The target was the pyruvate carboxyltransferase domain of Pyrococcus horikoshii homocitrate synthase: MILDSTLREGEQTPGVNYSPEQRLRIALALDEIGVDFIEVGHPAVSKDVFIGIKLIASQDLNANLLAHSRALLEDIDYVIQADVEWVGIFFCLSNACLRKRFRMSLSQALERISKAIEYAKDHGLKVRFTPEDTTRTEWENLRRAIELAKELKVDRISVADTTGGTHPLRFYTLVKKVVNFGIPVNVHCHNDLGLALANAIMGIEGGATVVDATVNGLGERAGIVDLAQIVTVLYYHYGVKKYRLDKLY

The starting design was a 65-residue minibinder: GPPTRAQRRRRRERRRRRLRPLANKLLAFTEAARRQGEDPRRGPAGRVYDAILREIEEEIARPVR

Backbone model:
Amino acid sequence: MILDSTLREGEQTPGVNYSPEQRLRIALALDEIGVDFIEVGHPAVSKDVFIGIKLIASQDLNANLLAHSRALLEDIDYVIQADVEWVGIFFCLSNACLRKRFRMSLSQALERISKAIEYAKDHGLKVRFTPEDTTRTEWENLRRAIELAKELKVDRISVADTTGGTHPLRFYTLVKKVVNFGIPVNVHCHNDLGLALANAIMGIEGGATVVDATVNGLGERAGIVDLAQIVTVLYYHYGVKKYRLDKLY
Amino acid sequence: GPPTRAQRRRRRERRRRRLRPLANKLLAFTEAARRQGEDPRRGPAGRVYDAILREIEEEIARPVR
């Protein structure tokens, strides 16, 4: 399966800012391609983003709609108000993030994450949890967070190579360990060293069931997996024929 | 009291049903403007675009029962 994040990861590219109409039109085009998820944006960011997401949600699309959210009840409220059924909650759990960025213990971070996930699920949302910078997060911290996510019945976990620097064999190993917890897994791979597609393939081989991609690989720094490329890989190497490449521009 | 799951689903469906015609109006307008070689957000087209957006914002702000 494919999640397209052109409307969220792609908007994190300097100089990219979609109007509500542009956001809606892009989502309609992605749905025609047949992507399984559309990450529609981060609705807490601005009024225009929120309006655009709500316009997308008014349509009867085939794709699952997912909105980005910090582990804050305020952000989750924007997702609820936008009428999107999936929330992607992210939090950085590396020791560096906990010490320098958040100034909190792992136990305190897990409590914040638990409250956010519980709030989202209590309001009927399906939850994807993303440990930001997964590939540089200590395994003990990841293990505890994923055990918590499993207890709270989180619907998907995302494994992120946020810096784009992870060797594909190490990425495979990490994804396989996460998959063994039994929660369905996304992979979100940046392309800073030209390894995003290789890491996506290693994620699939490790048992991930969704690859995150954007049109032309649009995203922060060197971007992420290119949508056309992953569709081609799935067709050529995995026999998946459901995605309509002729709808790409 | 807080709404039940069924009440939330019904309210969401009402909001979607009310907003969809306005979303479709915006799409049809911007498509027509672009076919004529116009930027739908500038000049006379931009005034119509802004009016449709105001309708959308008003609809979003209306309470649902």
């Amino acid at each position: 399966m494919i999640l397209d994040s052109t409307l969220r990861e792609g908007e994190q590219t300097p100089g990219v800012n979609y109007s509500p109409e542009q956001r809606l039109r892009i989502a309609l085009a992605l749905d025609e391609i047949g992507v399984d998820f559309i990450e529609v944006g981060h609705p807490a960011v601005s009024k225009d983003v929120f309006i655009g997401i709500k316009l997308i949600a008014s349509q009867d699309l085939n794709a699952n709609l997912l909105a980005h959210s910090r582990a804050l009840l305020e952000d989750i409220d924007y997702v609820i108000q936008a009428d999107v059924e999936w929330v992607g909650i992210f939090f950085c759990l590396s020791n560096a993030c906990l010490r320098k960025r958040f100034r909190m213990s792992l136990s305190q971070a897990l409590e914040r994450i638990s409250k956010a996930i519980e709030y989202a699920k209590d309001h009927g949302l399906k939850v994807r949890f993303t440990p930001e910078d997964t590939t540089r997060t200590e395994w003990e911290n990841l293990r505890r967070a994923i055990e918590l996510a499993k207890e709270l019945k989180v619907d998907r976990i995302s494994v992120a190579d946020t810096t784009g620097g992870t060797h594909p064999l190490r990425f495979y190993t990490l994804v396989k360990k996460v998959v063994n917890f039994g929660i369905p897994v996304n992979v979100h791979c940046h392309n800073d060293l030209g390894l995003a597609l290789a890491n996506a393939i290693m994620g699939i081989e490790g048992g991930a069931t969704v690859v995150d991609a954007t049109v032309n690989g649009l995203g922060e720094r060197a971007g992420i997996v290119d949508l056309a490329q992953i569709v081609t890989v799935l067709y050529y190497h995995y026999g998946v024929k459901k995605y309509r490449l002729d709808k790409l521009y | 009291g807080p709404p039940t799951r069924a009440q939330r689903r019904r309210r969401r469906e009402r909001r979607r049903r009310r907003l969809r015609p306005l979303a479709n109006k915006l799409l049809a307008f911007t498509e027509a403007a672009r076919r004529q070689g116009e930027d739908p957000r500038r000049g006379p087209a931009g005034r119509v675009y802004d009016a449709i957006l105001r309708e959308i914002e008003e609809e979003i702000a209306r309470p649902v029962r």

The binder laid two helices across the site. Its arginine-rich first helix met the target's acidic Asp60, Asp83 and Glu85, crossed a hydrophobic patch formed by Leu24, Leu28 and Leu55, and reached Glu21 and Arg25. Its second helix ran past target Lys47, Ile51 and Lys54.

All structures and outcomes here reflect a computational model's view of the interface, and none was measured in a laboratory. Each design was made by editing the incumbent, the best binder so far, and was compared with it.

## Design 1: Ala51Arg

Binder Ala51, in the second helix, had no steady contact with the target. Changing it to arginine made little difference to the calculation, and the start remained the incumbent. The arginine found no partner either, which probably explains why the added charge mattered so little.

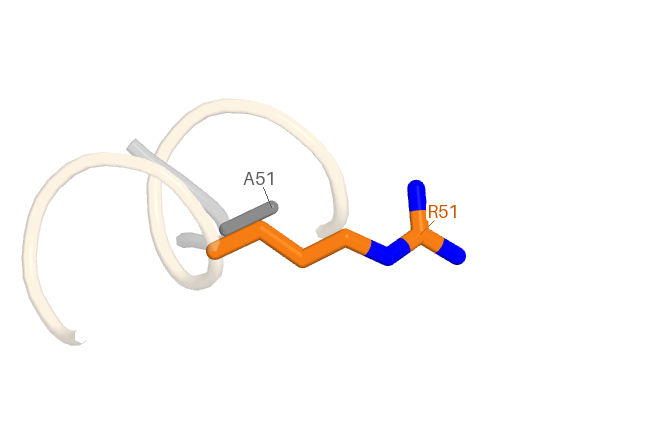
Ala51Arg, with the old side chain gray and the new one orange; target residues, blue in close-ups, are too distant to appear here. In every panel, a dashed line is a polar contact in that particular model; the text follows the consensus of the predictions, so the two can differ.

## Design 2: Pro3Arg/Arg42Glu

These edits replaced two binder loop residues, neither in steady contact with the target. The design came out level with the incumbent and was not kept. Both new side chains also stayed unengaged, suggesting that these loop positions had little influence on the interface.

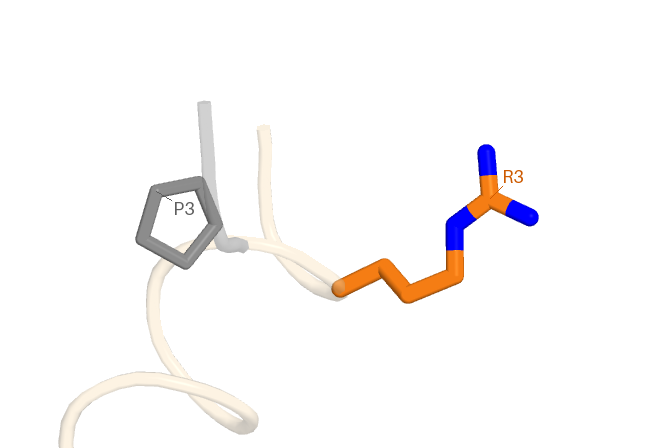
Pro3Arg, with the old binder laid onto the new pose and no target residue near enough to draw.

## Design 3: Arg20Ser

In the first helix, binder Arg20 hydrogen-bonded to the backbone of target Ser58 and formed a salt bridge with Asp60. With serine in its place, the design underperformed in silico. Ser20 only grazed target Ser58 and Gln59, and nearby binder Arg16 lost its links to target Gln59 and Asp60. Serine was probably too short to hold this edge of the site.

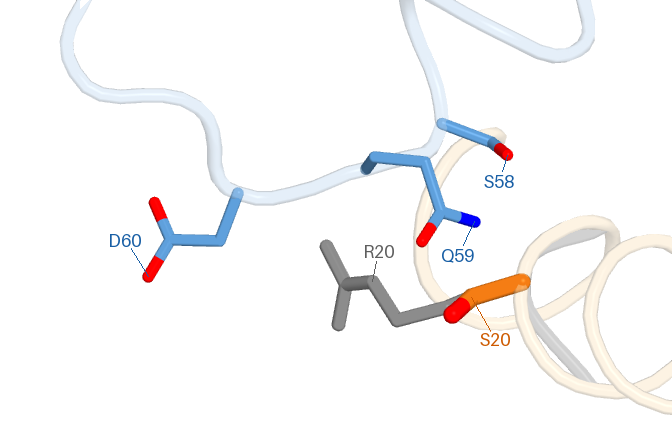
Arg20Ser beside target Ser58, Gln59 and Asp60.

## Design 4: Asn24Leu/Ile60Arg

Binder Asn24, in the first helix, brushed target Gln59, while Ile60, in the second, rested against target Lys54. The modelled interface deteriorated sharply when both were replaced. Leu24 made no steady contact, and Arg60 hardly reached the lysine. Trading hydrophobic packing for a positive charge beside Lys54 was a plausible cause, although the two edits were not tested separately.

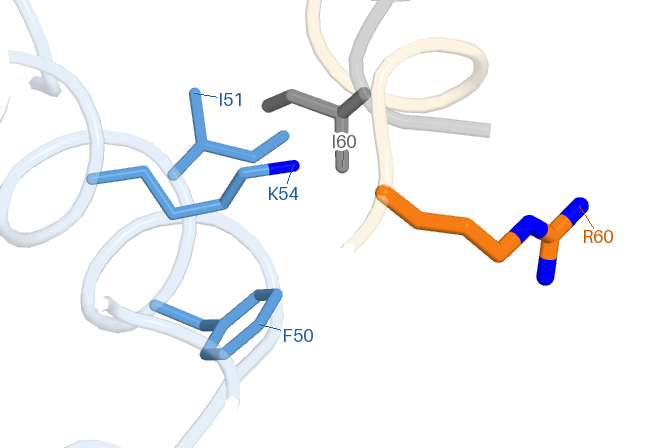
Ile60Arg near target Phe50, Ile51 and Lys54.

## Design 5: Tyr49Phe/Glu57Met

On the binder's second helix, Tyr49 lay against target Glu21, and Glu57 touched target Ile51 and formed a salt bridge with Lys47. The calculation disfavored this pair of edits. Phe49 still met Glu21 and Met57 still met Ile51, but the contact with Lys47 disappeared. Methionine can imitate glutamate's carbon chain but not its charge, so the missing salt bridge may have mattered, as may the missing tyrosine hydroxyl.

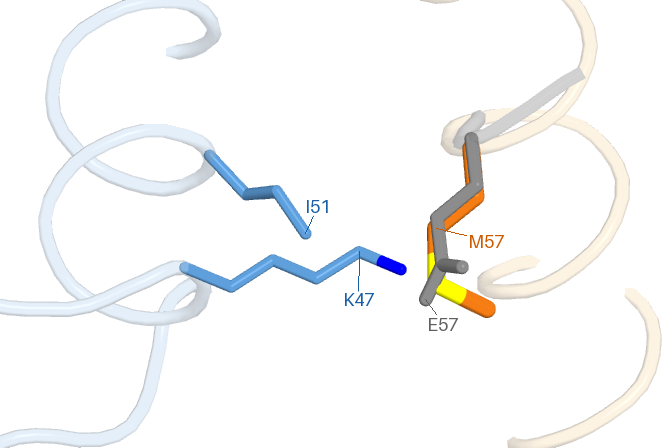
Glu57Met with target Lys47 and Ile51.

## Design 6: Pro44Ala

Binder Pro44 sat in the second helix without a steady target partner. Alanine there was neither superior nor inferior by the score, so the incumbent stood. Ala44 was equally uninvolved, and the interface apparently did not depend on proline's rigidity.

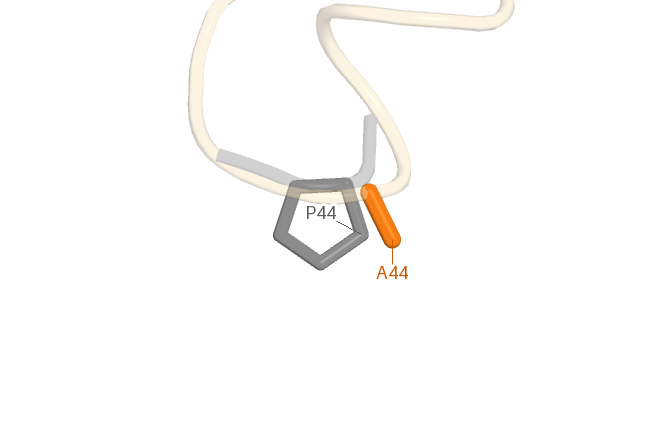
Pro44Ala, with no target residue close enough to show.

## Design 7: Leu19Glu

Midway along the first helix, binder Leu19 nestled against target Lys54, Leu55 and Ser58. The glutamate variant was expected to be a weaker binder. Glu19 formed a salt bridge with Lys54, but gave up the leucine's packing and brought negative charge close to target Asp83. The new ion pair seemingly could not repay those costs.

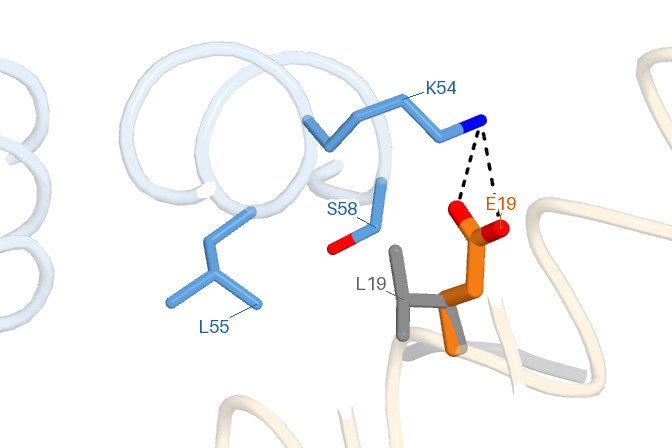
Leu19Glu among target Lys54, Leu55 and Ser58.

## Design 8: Glu31Phe

Binder Glu31, late in the first helix, formed a salt bridge with target Arg25. Phenylalanine at this position was inferior by the score. The ring found no steady contact, and binder Leu27 and Thr30 lost their hydrogen bonds to Arg25. Leu27 also slipped off target Leu28. Putting an aromatic ring here appeared to unsettle the surrounding network.

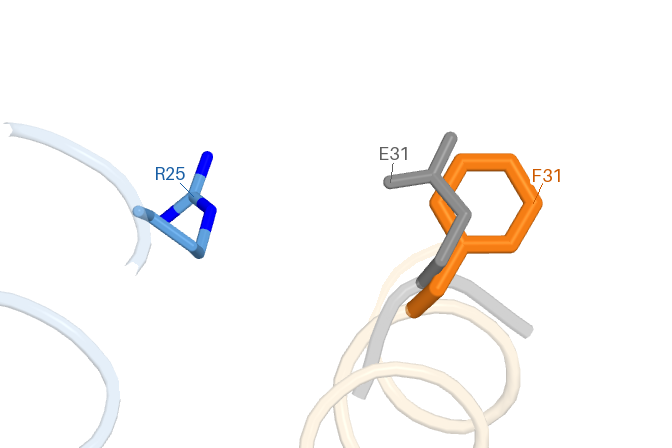
Glu31Phe next to target Arg25.

## Design 9: Arg12Phe/Leu19Val

Both edits fell in the first helix, where Arg12 touched target Asp83 and paired with Glu85, and Leu19 covered target Lys54, Leu55 and Ser58. The design underperformed in silico, leaving the start as the incumbent. Phe12 retained only the contact with Asp83, and Val19 only that with Ser58. Lost charge pairing, valine's shorter reach or both could account for the result.

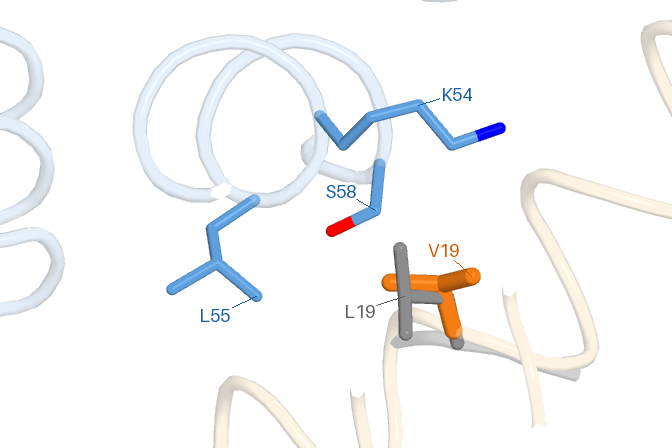
Leu19Val facing target Lys54, Leu55 and Ser58.

## Design 10: Arg8Tyr

Near the beginning of the first helix, binder Arg8 leaned on target His123. The tyrosine variant outperformed the start in silico and became the incumbent. Tyr8 kept the packing and added a hydrogen bond to His123, while binder Arg5 gained contacts with target Lys121 and Asp122. Elsewhere, salt bridges from binder Arg12 to target Glu85 and from binder Arg16 to target Asp60 were lost. An uncharged side chain may have suited the histidine better and helped this end of the helix settle.

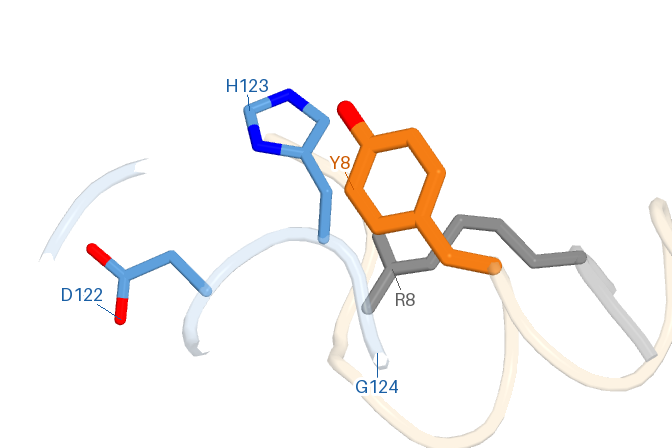
Arg8Tyr beside target Asp122, His123 and Gly124.

## Design 11: Leu53Met

In the incumbent, binder Leu53 in the second helix had no steady target contact. The modelled interface improved slightly with methionine, and the edit was carried forward alongside Tyr8. Met53 rested against target Pro20. Leucine had reached that proline in several earlier designs, so the longer, more flexible methionine may simply have made a marginal contact easier to keep.

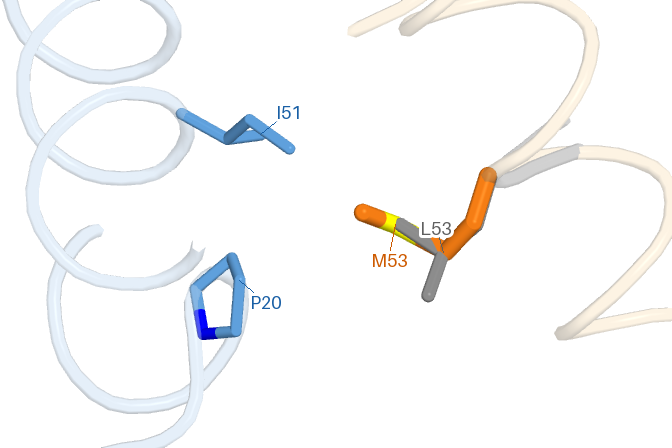
Leu53Met with target Pro20 and Ile51.

## Design 12: Tyr8Leu/Arg41Glu

Binder Tyr8 held target His123 through packing and a hydrogen bond, and Arg41, in the binder's connecting loop, skimmed target Ser19. Replacing both left the score about unchanged, and neither edit was kept. Leu8 still touched His123 but lacked the hydrogen bond, and binder Arg5 lost contacts with target Lys121 and Asp122. Glu41 hydrogen-bonded to Ser19, close to the like charge of target Glu21. Either gains offset losses, or leucine's uncharged bulk was enough at position 8.

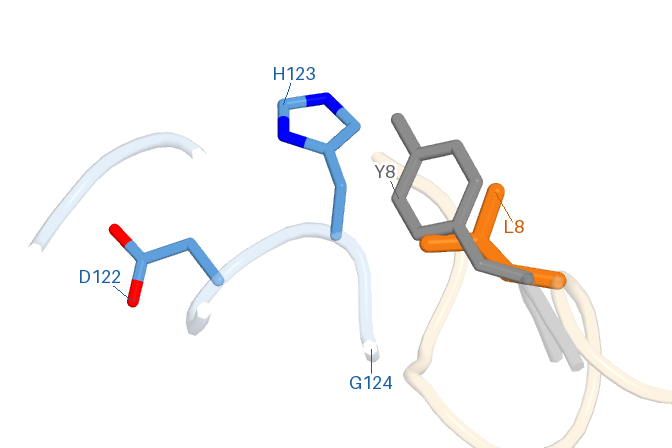
Tyr8Leu near target Asp122, His123 and Gly124.

## Design 13: Arg9Ile/Arg41Glu

Here the same loop edit was paired with a change at binder Arg9, which lay against target Gly124 from the first helix. The calculation slightly favored the combination, making it the incumbent. Ile9 kept the contact with Gly124, and Glu41 again turned a faint touch on target Ser19 into a hydrogen bond. Binder Arg5 shifted away from target Asp122 toward Gly124 and the backbone of Leu125. A compact hydrophobic residue may have fitted this target loop well, but this design alone could not separate the edits.

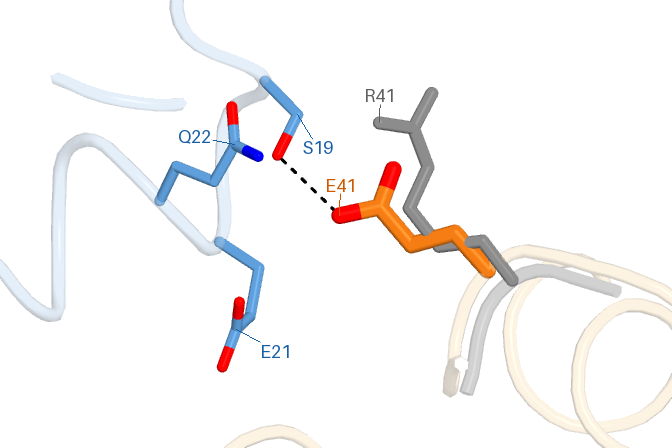
Arg41Glu with target Ser19, Glu21 and Gln22.

## Design 14: Glu41Arg

This edit restored arginine in place of binder Glu41, the hydrogen-bond partner of target Ser19. The calculation showed no real preference, so the incumbent kept its glutamate. Arg41 made only glancing contact with target Ser19 and Gln22, and binder Glu31 regained its salt bridge with target Arg25. Because reversing this edit cost nothing evident, the previous small gain more likely came from Ile9.

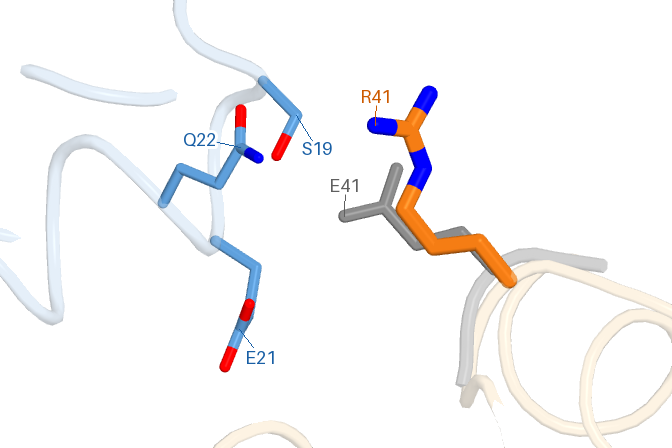
Glu41Arg beside target Ser19, Glu21 and Gln22.

## Design 15: Arg16Asn/Thr30Lys

In the first helix, binder Arg16 hydrogen-bonded to the backbones of target Ala57 and Asp83, touched Ser58 and paired with Glu85. Binder Thr30 hydrogen-bonded to target Glu21 and Arg25. With both edited, the design was expected to be a much weaker binder.

Asn16 preserved the backbone hydrogen bonds but lost the salt bridge and the packing against Asp83. Lys30 formed a salt bridge with Glu21 in place of threonine's hydrogen bonds. Binder Arg12, Arg15 and Leu27 lost hydrogen bonds too. Polar networks in separate parts of the site seem to have suffered together, and neither edit could be blamed alone.

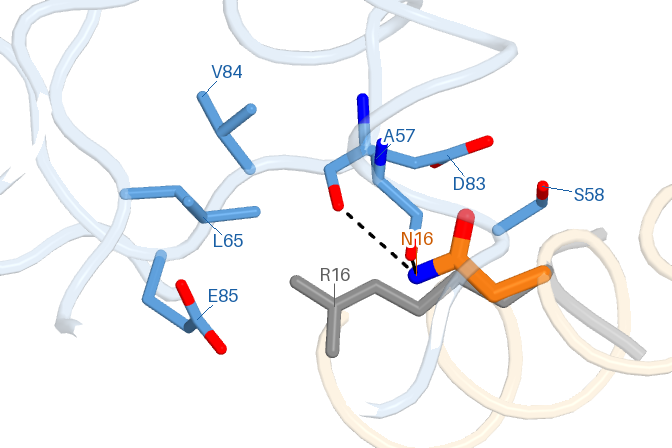
Arg16Asn among target Ala57, Ser58, Asp83 and Glu85.

## Design 16: Glu31Tyr/Met53Trp

In this incumbent, binder Glu31 only brushed target Arg25, and binder Met53 sat against target Pro20. The modelled interface deteriorated with aromatic residues at both positions. Trp53 spread across target Pro20, Ile51 and Leu55, but Tyr31 found no steady partner, and binder Leu27 and Thr30 lost their hydrogen bonds to Arg25. The resemblance to Glu31Phe suggested trouble at position 31, although a cost from the bulky tryptophan could not be excluded.

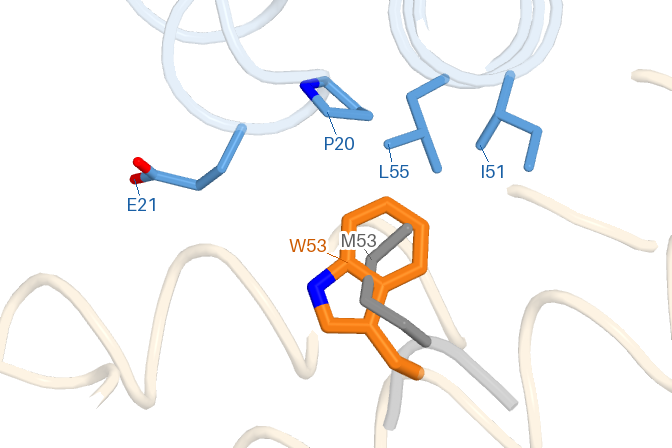
Met53Trp with target Pro20, Glu21, Ile51 and Leu55.

## Design 17: Arg20Tyr

Binder Arg20 now lay along target Ser58 and hydrogen-bonded to its backbone. The tyrosine variant performed about as well in silico and was not adopted. Tyr20 lost the hydrogen bond but rested against target Ser58 and Gln59. Together with the serine result on an earlier incumbent, this suggested that reach mattered more here than positive charge.

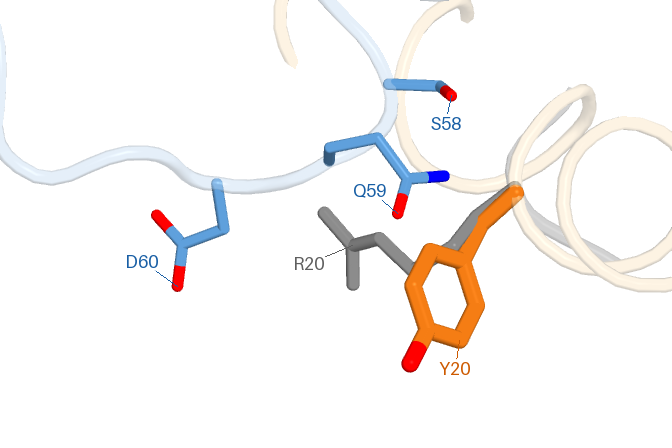
Arg20Tyr next to target Ser58, Gln59 and Asp60.

## The resulting binder

The best design overall was Design 13, which carried Arg8Tyr/Arg9Ile/Arg41Glu/Leu53Met relative to the start: GPPTRAQYIRRRERRRRRLRPLANKLLAFTEAARRQGEDPERGPAGRVYDAIMREIEEEIARPVR

It far outperformed the starting design in silico, and its interface was predicted with confidence.

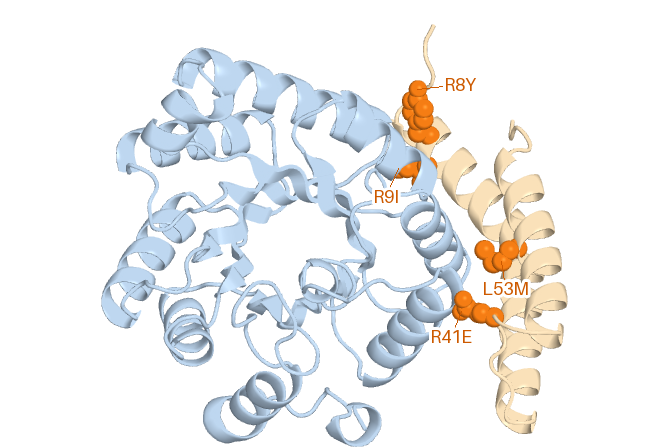
The whole final complex, with the target pale blue, the binder pale orange and the side chains that differ from the start shown as orange spheres.

## What this target wants from a binder

The predictions favored a first helix whose chemistry changed to match each part of the site. Against target His123 and Gly124, they preferred uncharged bulk: tyrosine at binder position 8 and, more tentatively, isoleucine at 9. Beside target Asp83 and Glu85, the best design retained binder Arg12, Arg15 and Arg16, which combined positive charge with hydrogen bonds to the target backbone.

Farther along, the predictions favored leucine at binder position 19 against target Leu55, and a side chain at 20 long enough to reach target Ser58. Binder Leu27 covered target Leu24 and Leu28, while binder Thr30 linked target Glu21 and Arg25. On the second helix, methionine at 53 was slightly preferred against target Pro20. The best design also kept binder Glu57 paired with target Lys47, and binder Ile56 and Ile60 against the target helix bearing Ile51, Lys54 and Leu55.

The calculations argued against glutamate at binder position 19, a side chain as small as serine at 20 and an aromatic ring at 31. The largest predicted losses came from Asn24Leu/Ile60Arg and Arg16Asn/Thr30Lys, each tested only as a pair. Edits at binder positions 3, 42, 44 and 51, which had no steady target contact, offered little, and position 41 accepted either charge.